Engineer: The target is a Sel1 repeat family protein from Mortierellaceae, possibly one domain of a longer chain. The binder is an antibody Fv, and its residues are numbered sequentially along each chain as shown.
Target: MEWYLKAASQGCAAAQINIGVLYEQGHGVPQDYAQAADWYFRAARHGLVDAQHNIGVFFELGQGLPQDYSKAMEWYQKAAEKGHLGSRERLVALKEQGHGVRKDTKKQGILRRFFN
Starting Fv: VH: EVQLQQSGPELVQPGASVKISCKTSGYNFTSNKMHWVKQSHGKSLEWIGGIDPKNGKTSYKQSFKDKATLTVDKSSSTAYMELNSLTSEDSAVYYCATNSFKYWGQGTLVTVSA VL: DILLTQSPAILSVSPGERVSFSCRASQSVISLLHWFQQRINGSPRLLIEYGEDLVSGIPSRFSGSGSGTDFTLTINSVESEDIADYYCQQSYKEPLTFGSGTKLEIK

This is the structural model for those sequences.
């Protein structure tokens, strides 16, 4: 913990996500999902794709963040655009469960009815 | 493009009820909570409550629990808010907004005459 | 309820100046603090999500910082179109709450 805190204070994103994992698992500190989320947000601000994925998971499960499938999908989309395979898989699964399926029924209806 | 179009302004007498509509397009209506927000003249924004259109589950700020009723019509992708037993304190602009608050309706002015 | 205290109530600046808006939460909201602009007769417009994330389509002169309880919105060079009220909002805990607002005026 102390070693990671020193690296994180200097903006090391890898240290920040590792601190988040320690709080998520309660290893060396009492488990605290809110603290884990805070460290994942810090790491995500440095562009760390795995942290963006973990934020998505926290929204999907309601761990440390209020459960919210649409916000989970937004964060998974951010990670997937950067090549994160697990986030892409979660997006597909959530769409199959009926989350975020139809973006624009007006455009969809236009395409189906008219080739005008 | 996401659009939230609210019903027009209401001028009503004290004790009446009003039902404001919020018609949505451009996104998956059932996958997003809808929020309702009150703004009295010259004052900040106040969250009234939200509704999950998939199952109709609602949550309300305590002060609005007996004032507002949120409903949805999935077939028309429209959210509704009914305000009952209106008083002059209910005169305000009322907004609908998507769960992220990225998209807002244009607002509906409700004026309760004295 | 989580109280969001915005200061100052009014900011008066000249075009081109740097301006900062303060929002303090009564308890930690982690990074679930968002910033809105509202022009006269307009609907609120989301500027910043999650403390620091600039929303697509918002000019890069807007930025946000902070986490936990203390948050700042900054406009690095104010333009006349930025005349508006600015609100912070937390989405960490229901009831969702907004700050009292800061009015931006141009001298």
């Amino acid at each position: 913990m102390e070693w990671y805190l020193k690296a994180a204070s200097q903006g090391c994103a890898a240290a920040q996500i590792n601190i988040g994992v320690l709080y998520e698992q309660g290893h060396g500190v009492p488990q605290d999902y809110a603290q884990a989320a805070d460290w994942y947000f810090r790491a995500a601000r440095h562009g760390l794709v795995d942290a963006q994925h973990n934020i998505g998971v926290f929204f999907e499960l309601g761990q440390g963040l209020p459960q919210d499938y649409s916000k989970a999908m937004e964060w998974y989309q951010k990670a997937a655009e950067k090549g994160h395979l697990g986030s892409r898989e979660r997006l597909v699964a959530l769409k199959e469960q009926g989350h975020g399926v139809r973006k624009d029924t007006k455009k969809q209806g236009i395409l189906r009815r008219f080739f005008n | 493009e996401v659009q939230l179009q609210q019903s027009g302004p209401e001028l009503v007498q004290p004790g009446a009820s009003v039902k404001i509509s919020c018609k949505t397009s451009g996104y998956n209506f059932t996958s997003n909570k809808m929020h309702w927000v009150k703004q009295s003249h010259g004052k900040s924004l106040e969250w009234i409550g939200g509704i999950d259109p998939k199952n109709g589950k609602t949550s309300y700020k305590q002060s609005f629990k007996d004032k507002a009723t949120l409903t949805v019509d999935k077939s028309s992708s429209t959210a509704y808010m009914e305000l009952n037993s209106l008083t002059s304190e209910d005169s305000a602009v009322y907004y609908c907004a998507t769960n992220s608050f990225k998209y807002w309706g244009q607002g509906t002015l409700v004026t309760v005459s004295a | 309820d989580i109280l969001l205290t915005q200061s100052p109530a009014i900011l008066s600046v000249s075009p081109g100046e740097r301006v900062s808006f303060s929002c303090r939460a009564s308890q930690s909201v982690i990074s679930l603090l968002h910033w809105f602009q509202q022009r006269i007769n307009g609907s609120p417009r989301l500027l910043i999500e999650y403390g620091e994330d600039l929303v697509s389509g918002i000019p890069s002169r807007f930025s946000g910082s902070g986490s936990g309880t203390d948050f700042t919105l900054t406009i690095n060079s104010v333009e006349s179109e930025d005349i508006a009220d600015y609100y912070c909002q937390q989405s960490y805990k229901e009831p969702l709450t907004f700050g009292s607002g800061t009015k931006l005026e141009i001298k």
What does the site look like?

Analyst: Everything here, structures and outcomes alike, comes from computation; nothing has been measured. Sel1 repeats are built from helices, and the light chain sits mostly against that helical surface. Light-chain Leu32 packs on the target's Phe41, Leu65 and Pro66, while Tyr50 packs on Phe41, Phe59 and Trp75. Light-chain Glu52 and Asp53 form salt bridges with the target's Arg45 and Lys78. The heavy chain reaches a target loop, Gly98 to Lys103, mainly through CDR-H1, and its Asn99 in CDR-H3 hydrogen-bonds to the target's Asp68 and Ser70.

Engineer: Take heavy-chain Asn28Glu in CDR-H1, heavy-chain Lys54Ser in CDR-H2 and light-chain Leu32Asp in CDR-L1. Asn28 packs on the target's Arg102, Lys54 only grazes Gln97 and His99, and Leu32 has the packing you describe. What happens?

Analyst: The variant is predicted to bind much more weakly than the start, which stays the incumbent. The model can't place the altered interface with confidence, so there are no new contacts to read. An acid in place of Leu32, among nonpolar target residues, is a plausible cost, but the three substitutions can't be separated.

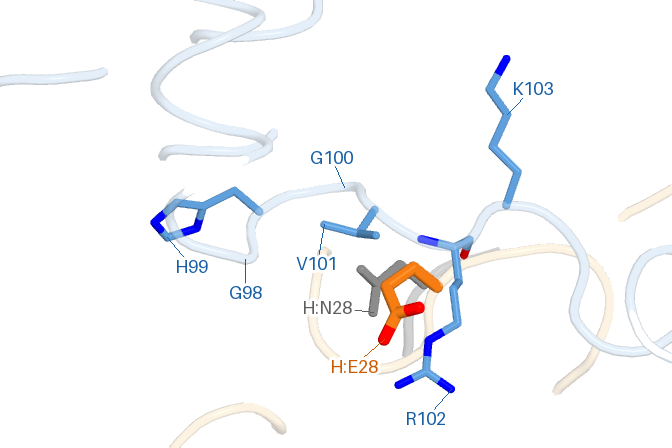
Heavy-chain Asn28Glu laid onto the earlier design's pose, with the old side chain in gray, the new one in orange and target residues including His99, Val101 and Arg102 in blue. Here and below, any dashes link polar atoms that lie close in one sampled model; some don't hold up in repeat predictions, and the text doesn't count them.

Engineer: A milder change at light-chain 32, then: Leu32Ile, with heavy-chain Gly26Pro and Asn32Asp in CDR-H1. Gly26 has slight contact with the target's Asp104, and Asn32 with Ser70.

Analyst: Again the incumbent holds, as this variant is predicted to bind more weakly. Ile32 packs only on the target's Leu65, losing Phe41 and Pro66. Pro26 and Asp32 make only marginal contacts, and heavy-chain Asn99 loses its hydrogen bond to Ser70. New packing by heavy-chain Tyr27 on Val101 and light-chain Tyr50 on Lys71 doesn't make up the difference. The shrunken packing at light-chain 32 may contribute, though the trial doesn't isolate it.

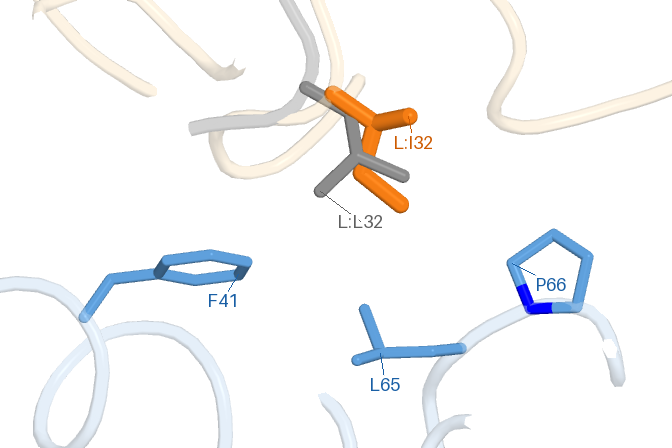
Light-chain Leu32Ile beside the target's Phe41, Leu65 and Pro66.

Engineer: Heavy-chain Asn28Gln alone keeps the amide and lengthens the side chain. The old residue packs on the target's Arg102. Does the extra reach help?

Analyst: No; on its own, this substitution is predicted to weaken binding, and the incumbent is unchanged. Gln28 packs on Gly98 instead of Arg102. Heavy-chain Asn99 loses its hydrogen bonds to Asp68 and Ser70, and light-chain Ile30 no longer packs on Ala37. Heavy-chain Ser100 gains a hydrogen bond to Asp68, and light-chain Glu49 a salt bridge with Lys71. The longer side chain probably fits less well here, disturbing contacts beyond its own.

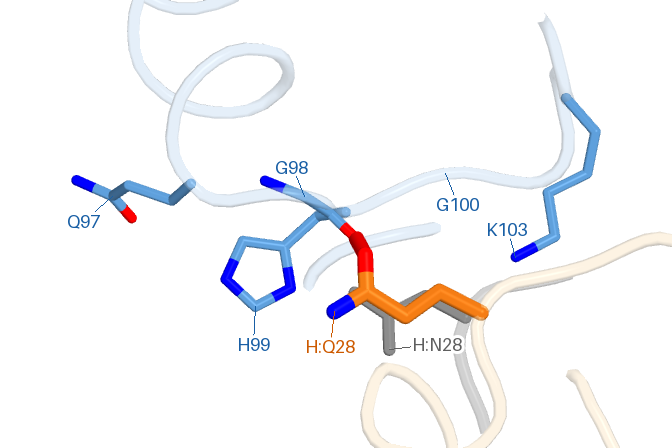
Heavy-chain Asn28Gln, with the old binder laid onto the new pose, near the target's Gly98, His99 and Gly100.

Engineer: Now heavy-chain Ser31Gly in CDR-H1, heavy-chain Lys54Phe and light-chain Ser31Pro in CDR-L1. Heavy-chain Ser31 packs on the target's His99 and hydrogen-bonds to the backbone of Gly100. Lys54 still only grazes the loop. Light-chain Ser31 packs on Phe41 and hydrogen-bonds to Arg45.

Analyst: This variant is predicted to bind more tightly and becomes the incumbent, carrying all three substitutions. Phe54 packs on the target's Gly98 and His99, and Pro31 on Asp38 and Phe41, while Gly31 makes only slight contact. Light-chain Asp53 now pairs with Arg45, and light-chain Ser67 hydrogen-bonds to Asp38, though Ile30 loses packing on Ala37 and Phe41. The aromatic ring at heavy-chain 54 likely offers the loop more nonpolar surface than lysine did, but credit belongs to the set.

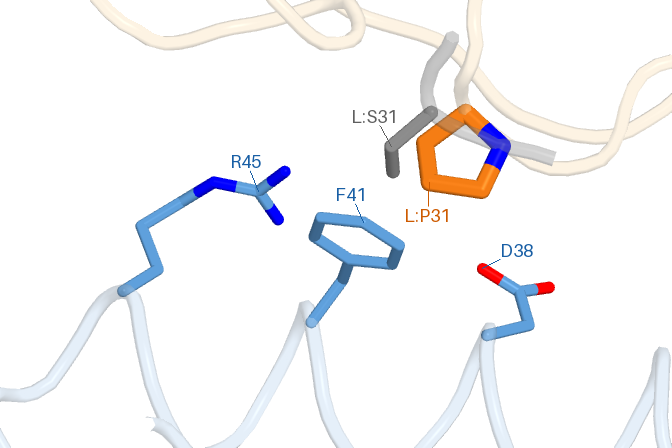
Light-chain Ser31Pro beside the target's Asp38, Phe41 and Arg45.

Engineer: Two of those positions change again: heavy-chain Phe54Asn and light-chain Pro31His, plus heavy-chain Asn99Thr in CDR-H3. In the incumbent, Asn99 hydrogen-bonds to the target's Asp68.

Analyst: A large drop: the variant is predicted to bind much more weakly, so the incumbent stays. Asn54 merely grazes Gln97 and His99. Thr99 packs on Ser70 and Lys71 without the hydrogen bond to Asp68. His31 keeps the packing on Asp38 and Phe41 and adds a hydrogen bond to Asp38. Heavy-chain Asn28 also gains one, to the backbone of Val101, but light-chain Leu32 loses Pro66. Losing the ring at heavy-chain 54 is a likely contributor, not a proven one.

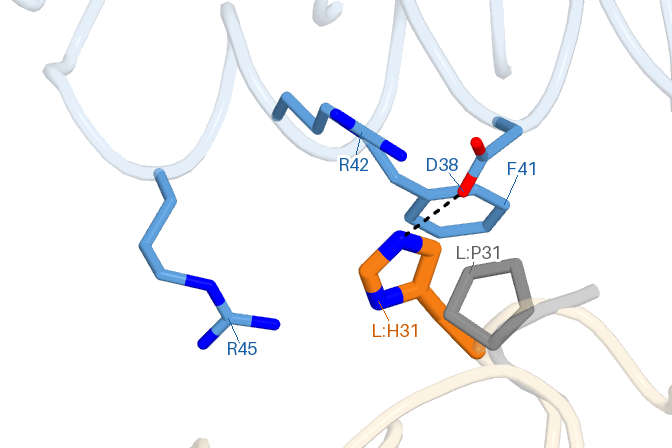
Light-chain Pro31His beside the target's Asp38, Phe41 and Arg45.

Engineer: Light-chain Ser91Asp in CDR-L3 is tried alone. Ser91 has only slight contact with the target's Pro66 and Lys71.

Analyst: Here binding is predicted to be tighter, and Asp91 joins the incumbent. It forms a salt bridge with the target's Lys71. Opposite charges are the simplest explanation, and no other substitution muddies it.

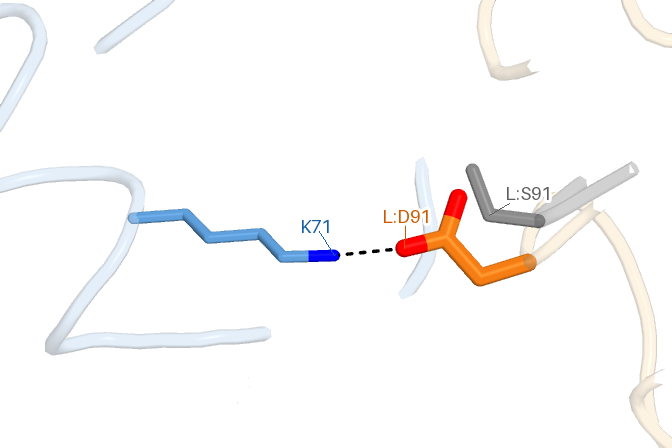
Light-chain Ser91Asp beside the target's Lys71.

Engineer: Next, heavy-chain Asn32Leu, light-chain Ile30Leu and light-chain Asp53Gln in CDR-L2. Asn32 grazes the target's Ser70, Ile30 packs on Ala34 and Asp38, and Asp53 now barely meets Trp75.

Analyst: The combination is predicted to bind more tightly than the incumbent and replaces it, with all three substitutions kept. Heavy-chain Leu32 packs on the target's Val101. Gln53 packs on Trp75 and hydrogen-bonds to Lys78. Light-chain Leu30 keeps Asp38 but not Ala34. Heavy-chain Asn28 gains a hydrogen bond to the backbone of Gly100, while light-chain Ser67 loses its bond to Asp38. A nonpolar partner for Val101 probably helps, though the shares can't be split.

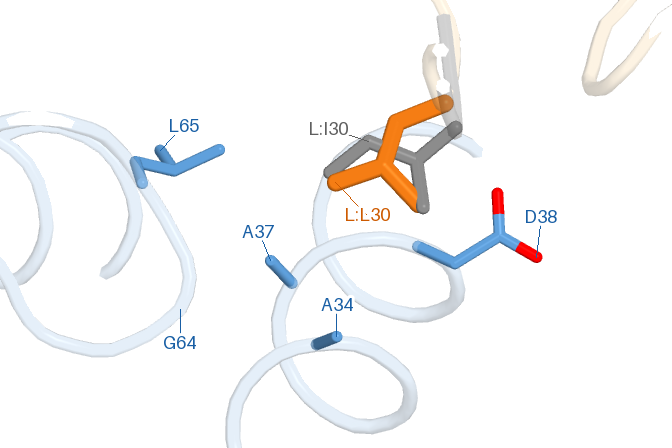
Light-chain Ile30Leu near the target's Ala34, Ala37 and Asp38.

Engineer: What about light-chain Tyr92Arg in CDR-L3, alone? Tyr92 lightly touches the target's Ala34, Gly64 and Pro66.

Analyst: It is predicted to bind more weakly, leaving the incumbent in place. Arg92 touches the same three residues just as lightly, so its own contacts don't explain the result. Light-chain Leu32 does lose packing on Phe59 and Pro66, which may be part of the cost.

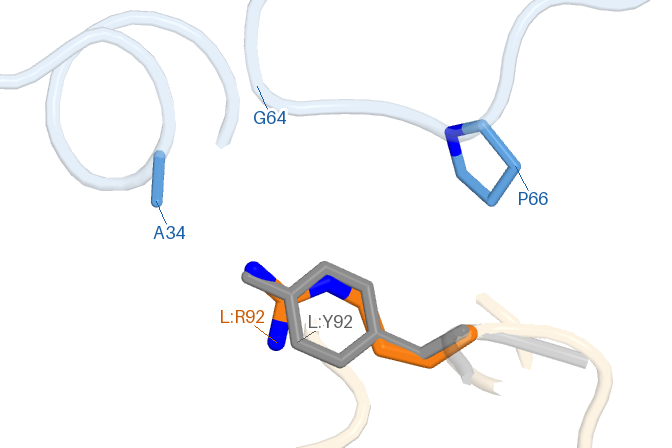
Light-chain Tyr92Arg beside the target's Ala34, Gly64 and Pro66.

Engineer: Three light-chain substitutions follow: Leu30Asn, Tyr50Trp and Glu52Ser. Leu30 packs on the target's Asp38 and Glu52 on Arg45. Tyr50 packs on Phe41, Phe59 and Trp75 and hydrogen-bonds to Trp75. Can a larger ring do Tyr50's job?

Analyst: Not in this company: the variant is predicted to bind much more weakly, and the incumbent stands. The interface has no confident placement. Trp50 may be too large for the space Tyr50 fills, but Ser52 also removes a negative charge near Arg45, so the cause stays open.

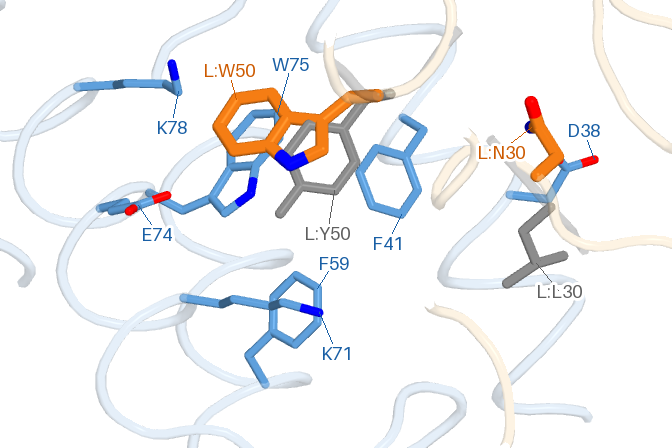
Light-chain Tyr50Trp and Leu30Asn laid onto the earlier design's pose, near the target's Asp38, Phe41, Phe59 and Trp75.

Engineer: Heavy-chain Gly31Asp and Ser100Asp come with light-chain Tyr92Trp. Gly31 lightly touches the target's Ser70 and His99 to Val101, Ser100 grazes Lys71, and Tyr92 is as before.

Analyst: Predicted binding falls steeply, and the incumbent remains. There are gains: Asp31 forms a salt bridge with the target's Lys95, and Trp92 packs on Gly64, Leu65 and Pro66. But Asp100 lies near Glu74, a like charge, and heavy-chain Asn28 and Leu32 both lose their packing on Val101. Asn28 also loses its hydrogen bond to Gly100. Repulsion at Glu74 and the weakened loop contacts plausibly outweigh the gains.

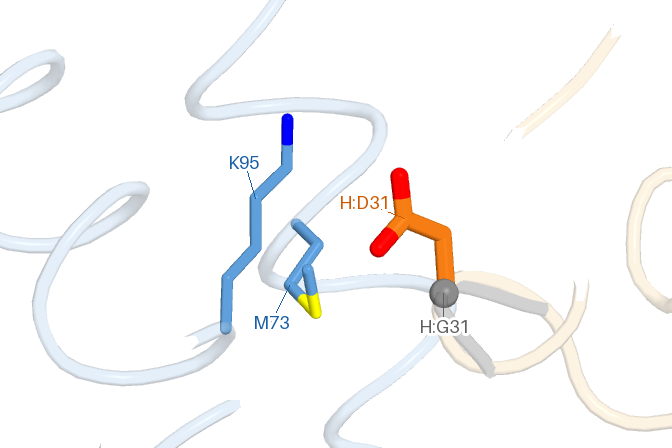
Heavy-chain Gly31Asp, with the old binder laid onto the new pose, near the target's Met73 and Lys95.

Engineer: Light-chain Gln53Glu alone trades an amide for a charge. Gln53 packs on the target's Trp75 and hydrogen-bonds to Lys78.

Analyst: The two are predicted to bind about equally well, so the incumbent keeps Gln53. Glu53 forms a salt bridge with Lys78 but gives up the packing on Trp75, and heavy-chain Asn28 loses its packing on Val101. The gain and the losses seem to cancel.

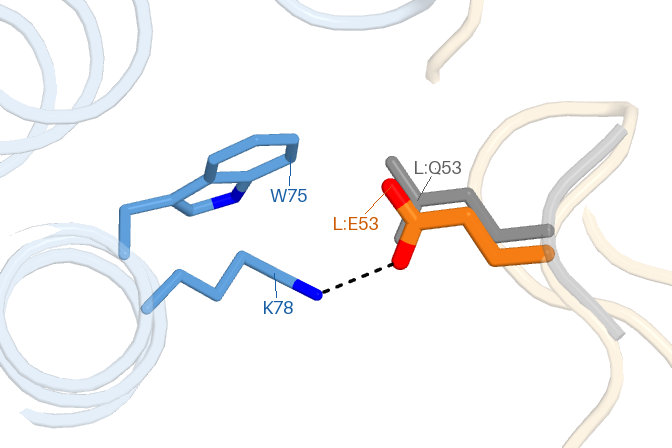
Light-chain Gln53Glu beside the target's Trp75 and Lys78.

Engineer: Larger groups now: heavy-chain Asn28Leu and Gly31Tyr, with light-chain Leu32Tyr. Asn28 packs on the target's Val101, shares a backbone-to-backbone hydrogen bond with it, and bonds through its side chain to the backbone of Gly100. Gly31 has its slight contacts, and Leu32 packs on Phe41, Phe59, Leu65 and Pro66.

Analyst: Much weaker binding is predicted, with no confident pose to inspect, and the incumbent stays. Leu28 can't make the side-chain hydrogen bond to Gly100, which may matter, but the bulkier residues at the other two positions could matter as much.

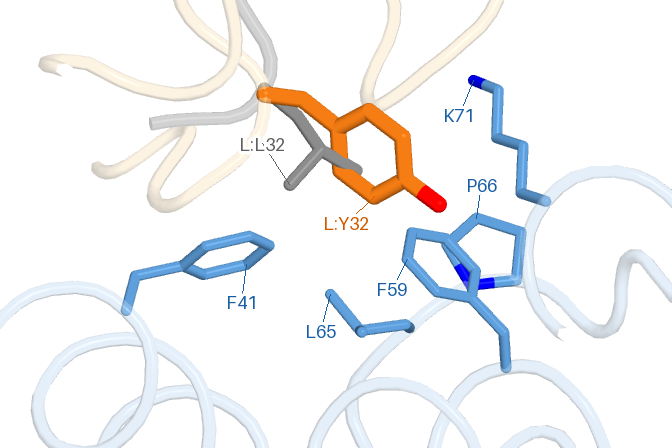
Light-chain Leu32Tyr beside the target's Phe41, Phe59, Leu65 and Pro66.

Engineer: Then smaller ones at the heavy chain: Asn28Ser and Gly31Ser, the latter restoring the starting residue, with light-chain Tyr50Lys. All three old residues have the contacts already described.

Analyst: This variant, too, is predicted to bind much more weakly than the incumbent, which is retained, and its interface can't be placed confidently. Lysine lacks the aromatic ring that Tyr50 sets against Phe41, Phe59 and Trp75, a likely loss, though the heavy-chain changes may share in it.

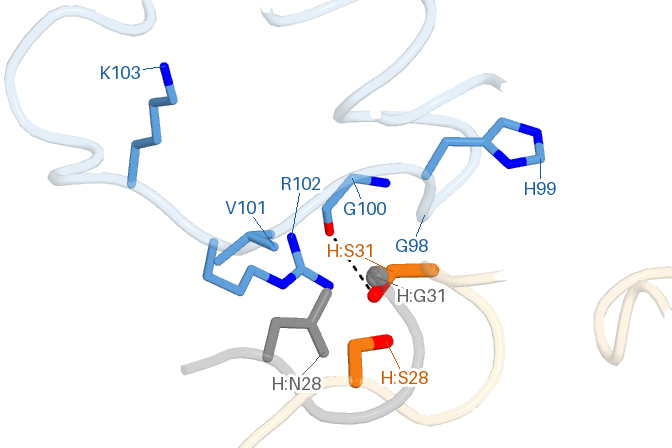
Heavy-chain Asn28Ser and Gly31Ser near the target's His99, Gly100, Val101 and Arg102.

Engineer: Light-chain Pro31Glu goes in alone. Pro31 packs on the target's Phe41, with Arg45 nearby. Does a negative charge pay?

Analyst: It does find Arg45, yet the variant is predicted to bind more weakly and the incumbent holds. Glu31 forms that salt bridge and still packs on Phe41, but it also sits close to Asp38. Repulsion between the two acids probably costs more than the salt bridge returns.

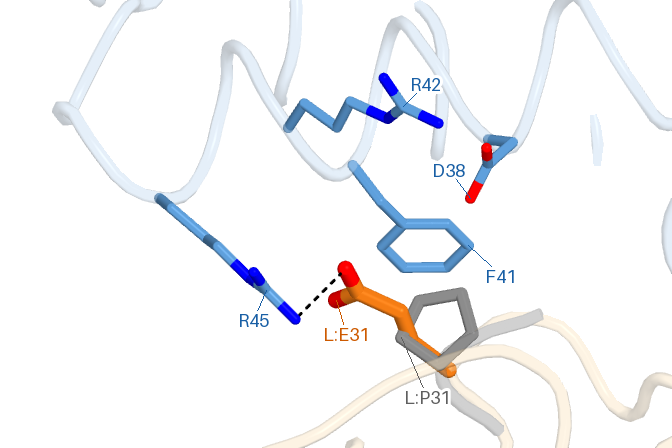
Light-chain Pro31Glu beside the target's Asp38, Phe41 and Arg45.

Engineer: And heavy-chain Phe54Thr with light-chain Pro31Leu and Tyr50Thr? Phe54 packs on the target's Gly98 and His99; the other two are as described.

Analyst: The incumbent survives this as well, since the variant is predicted to bind much more weakly, without a confident pose. Threonine replaces an aromatic ring at two positions, a plausible reason, but Leu31 can't be ruled out.

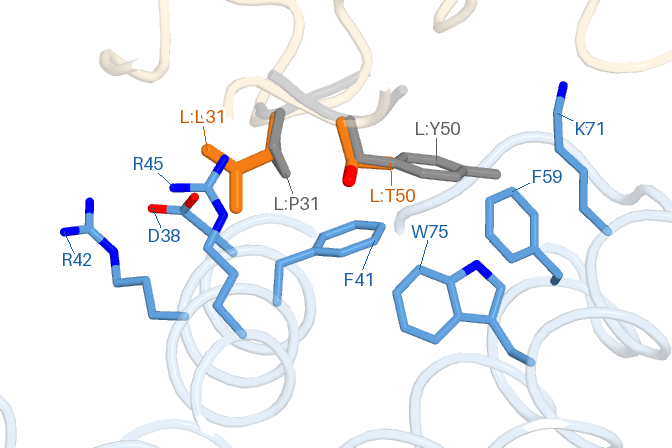
Light-chain Tyr50Thr and Pro31Leu near the target's Phe41, Phe59, Arg45 and Trp75.

Engineer: Which design stands at the end, and what sets it apart from the start?

Analyst: The best is the variant that brought in heavy-chain Leu32. It carries heavy-chain Ser31Gly, Asn32Leu and Lys54Phe, and light-chain Ile30Leu, Ser31Pro, Asp53Gln and Ser91Asp. It is predicted to bind much more tightly than the start, with a confidently modelled interface.
Best design: VH: EVQLQQSGPELVQPGASVKISCKTSGYNFTGLKMHWVKQSHGKSLEWIGGIDPFNGKTSYKQSFKDKATLTVDKSSSTAYMELNSLTSEDSAVYYCATNSFKYWGQGTLVTVSA VL: DILLTQSPAILSVSPGERVSFSCRASQSVLPLLHWFQQRINGSPRLLIEYGEQLVSGIPSRFSGSGSGTDFTLTINSVESEDIADYYCQQDYKEPLTFGSGTKLEIK

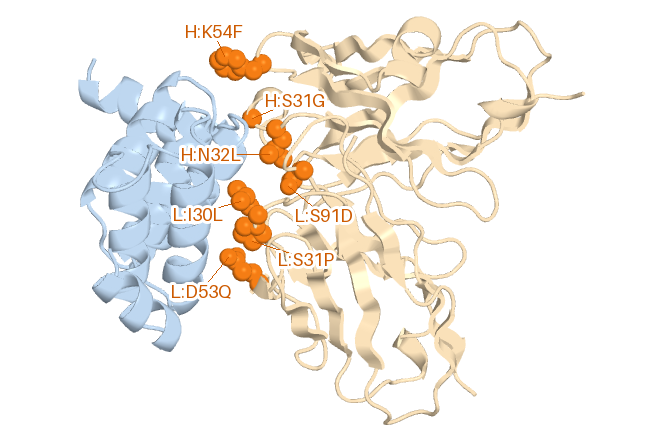
The whole final complex, with the target in pale blue, the binder in pale orange and the side chains that differ from the start as orange spheres.

Engineer: What, then, does this target want from a binder?

Analyst: On the helical side, the predictions favor light-chain Leu32 and Tyr50 against the target's Phe41, Phe59 and Trp75. Asp, Ile and Tyr at 32, and Trp, Lys and Thr at 50, all appear in weaker variants, though always beside other changes. The clearest lesson is charge: light-chain Asp91 opposite Lys71 helps by itself. Light-chain 53 accepts Gln or Glu near Lys78.

Against the target's loop, they favor a large aromatic at heavy-chain 54, a nonpolar residue at 32 facing Val101, and Asn28 left alone. Gln28 is weaker by itself; the evidence for 54 and 32 comes from combinations. Heavy-chain Asn99 is worth keeping for its hydrogen bonds to Asp68 and Ser70, though its one replacement was also tested in company.

What to avoid is acid near the target's own acids. Light-chain Glu31 near Asp38 is weaker even alone, and heavy-chain Asp100 near Glu74 appears in a much weaker combination. Light-chain Tyr92 is also better not changed to Arg, for reasons the contacts only partly show.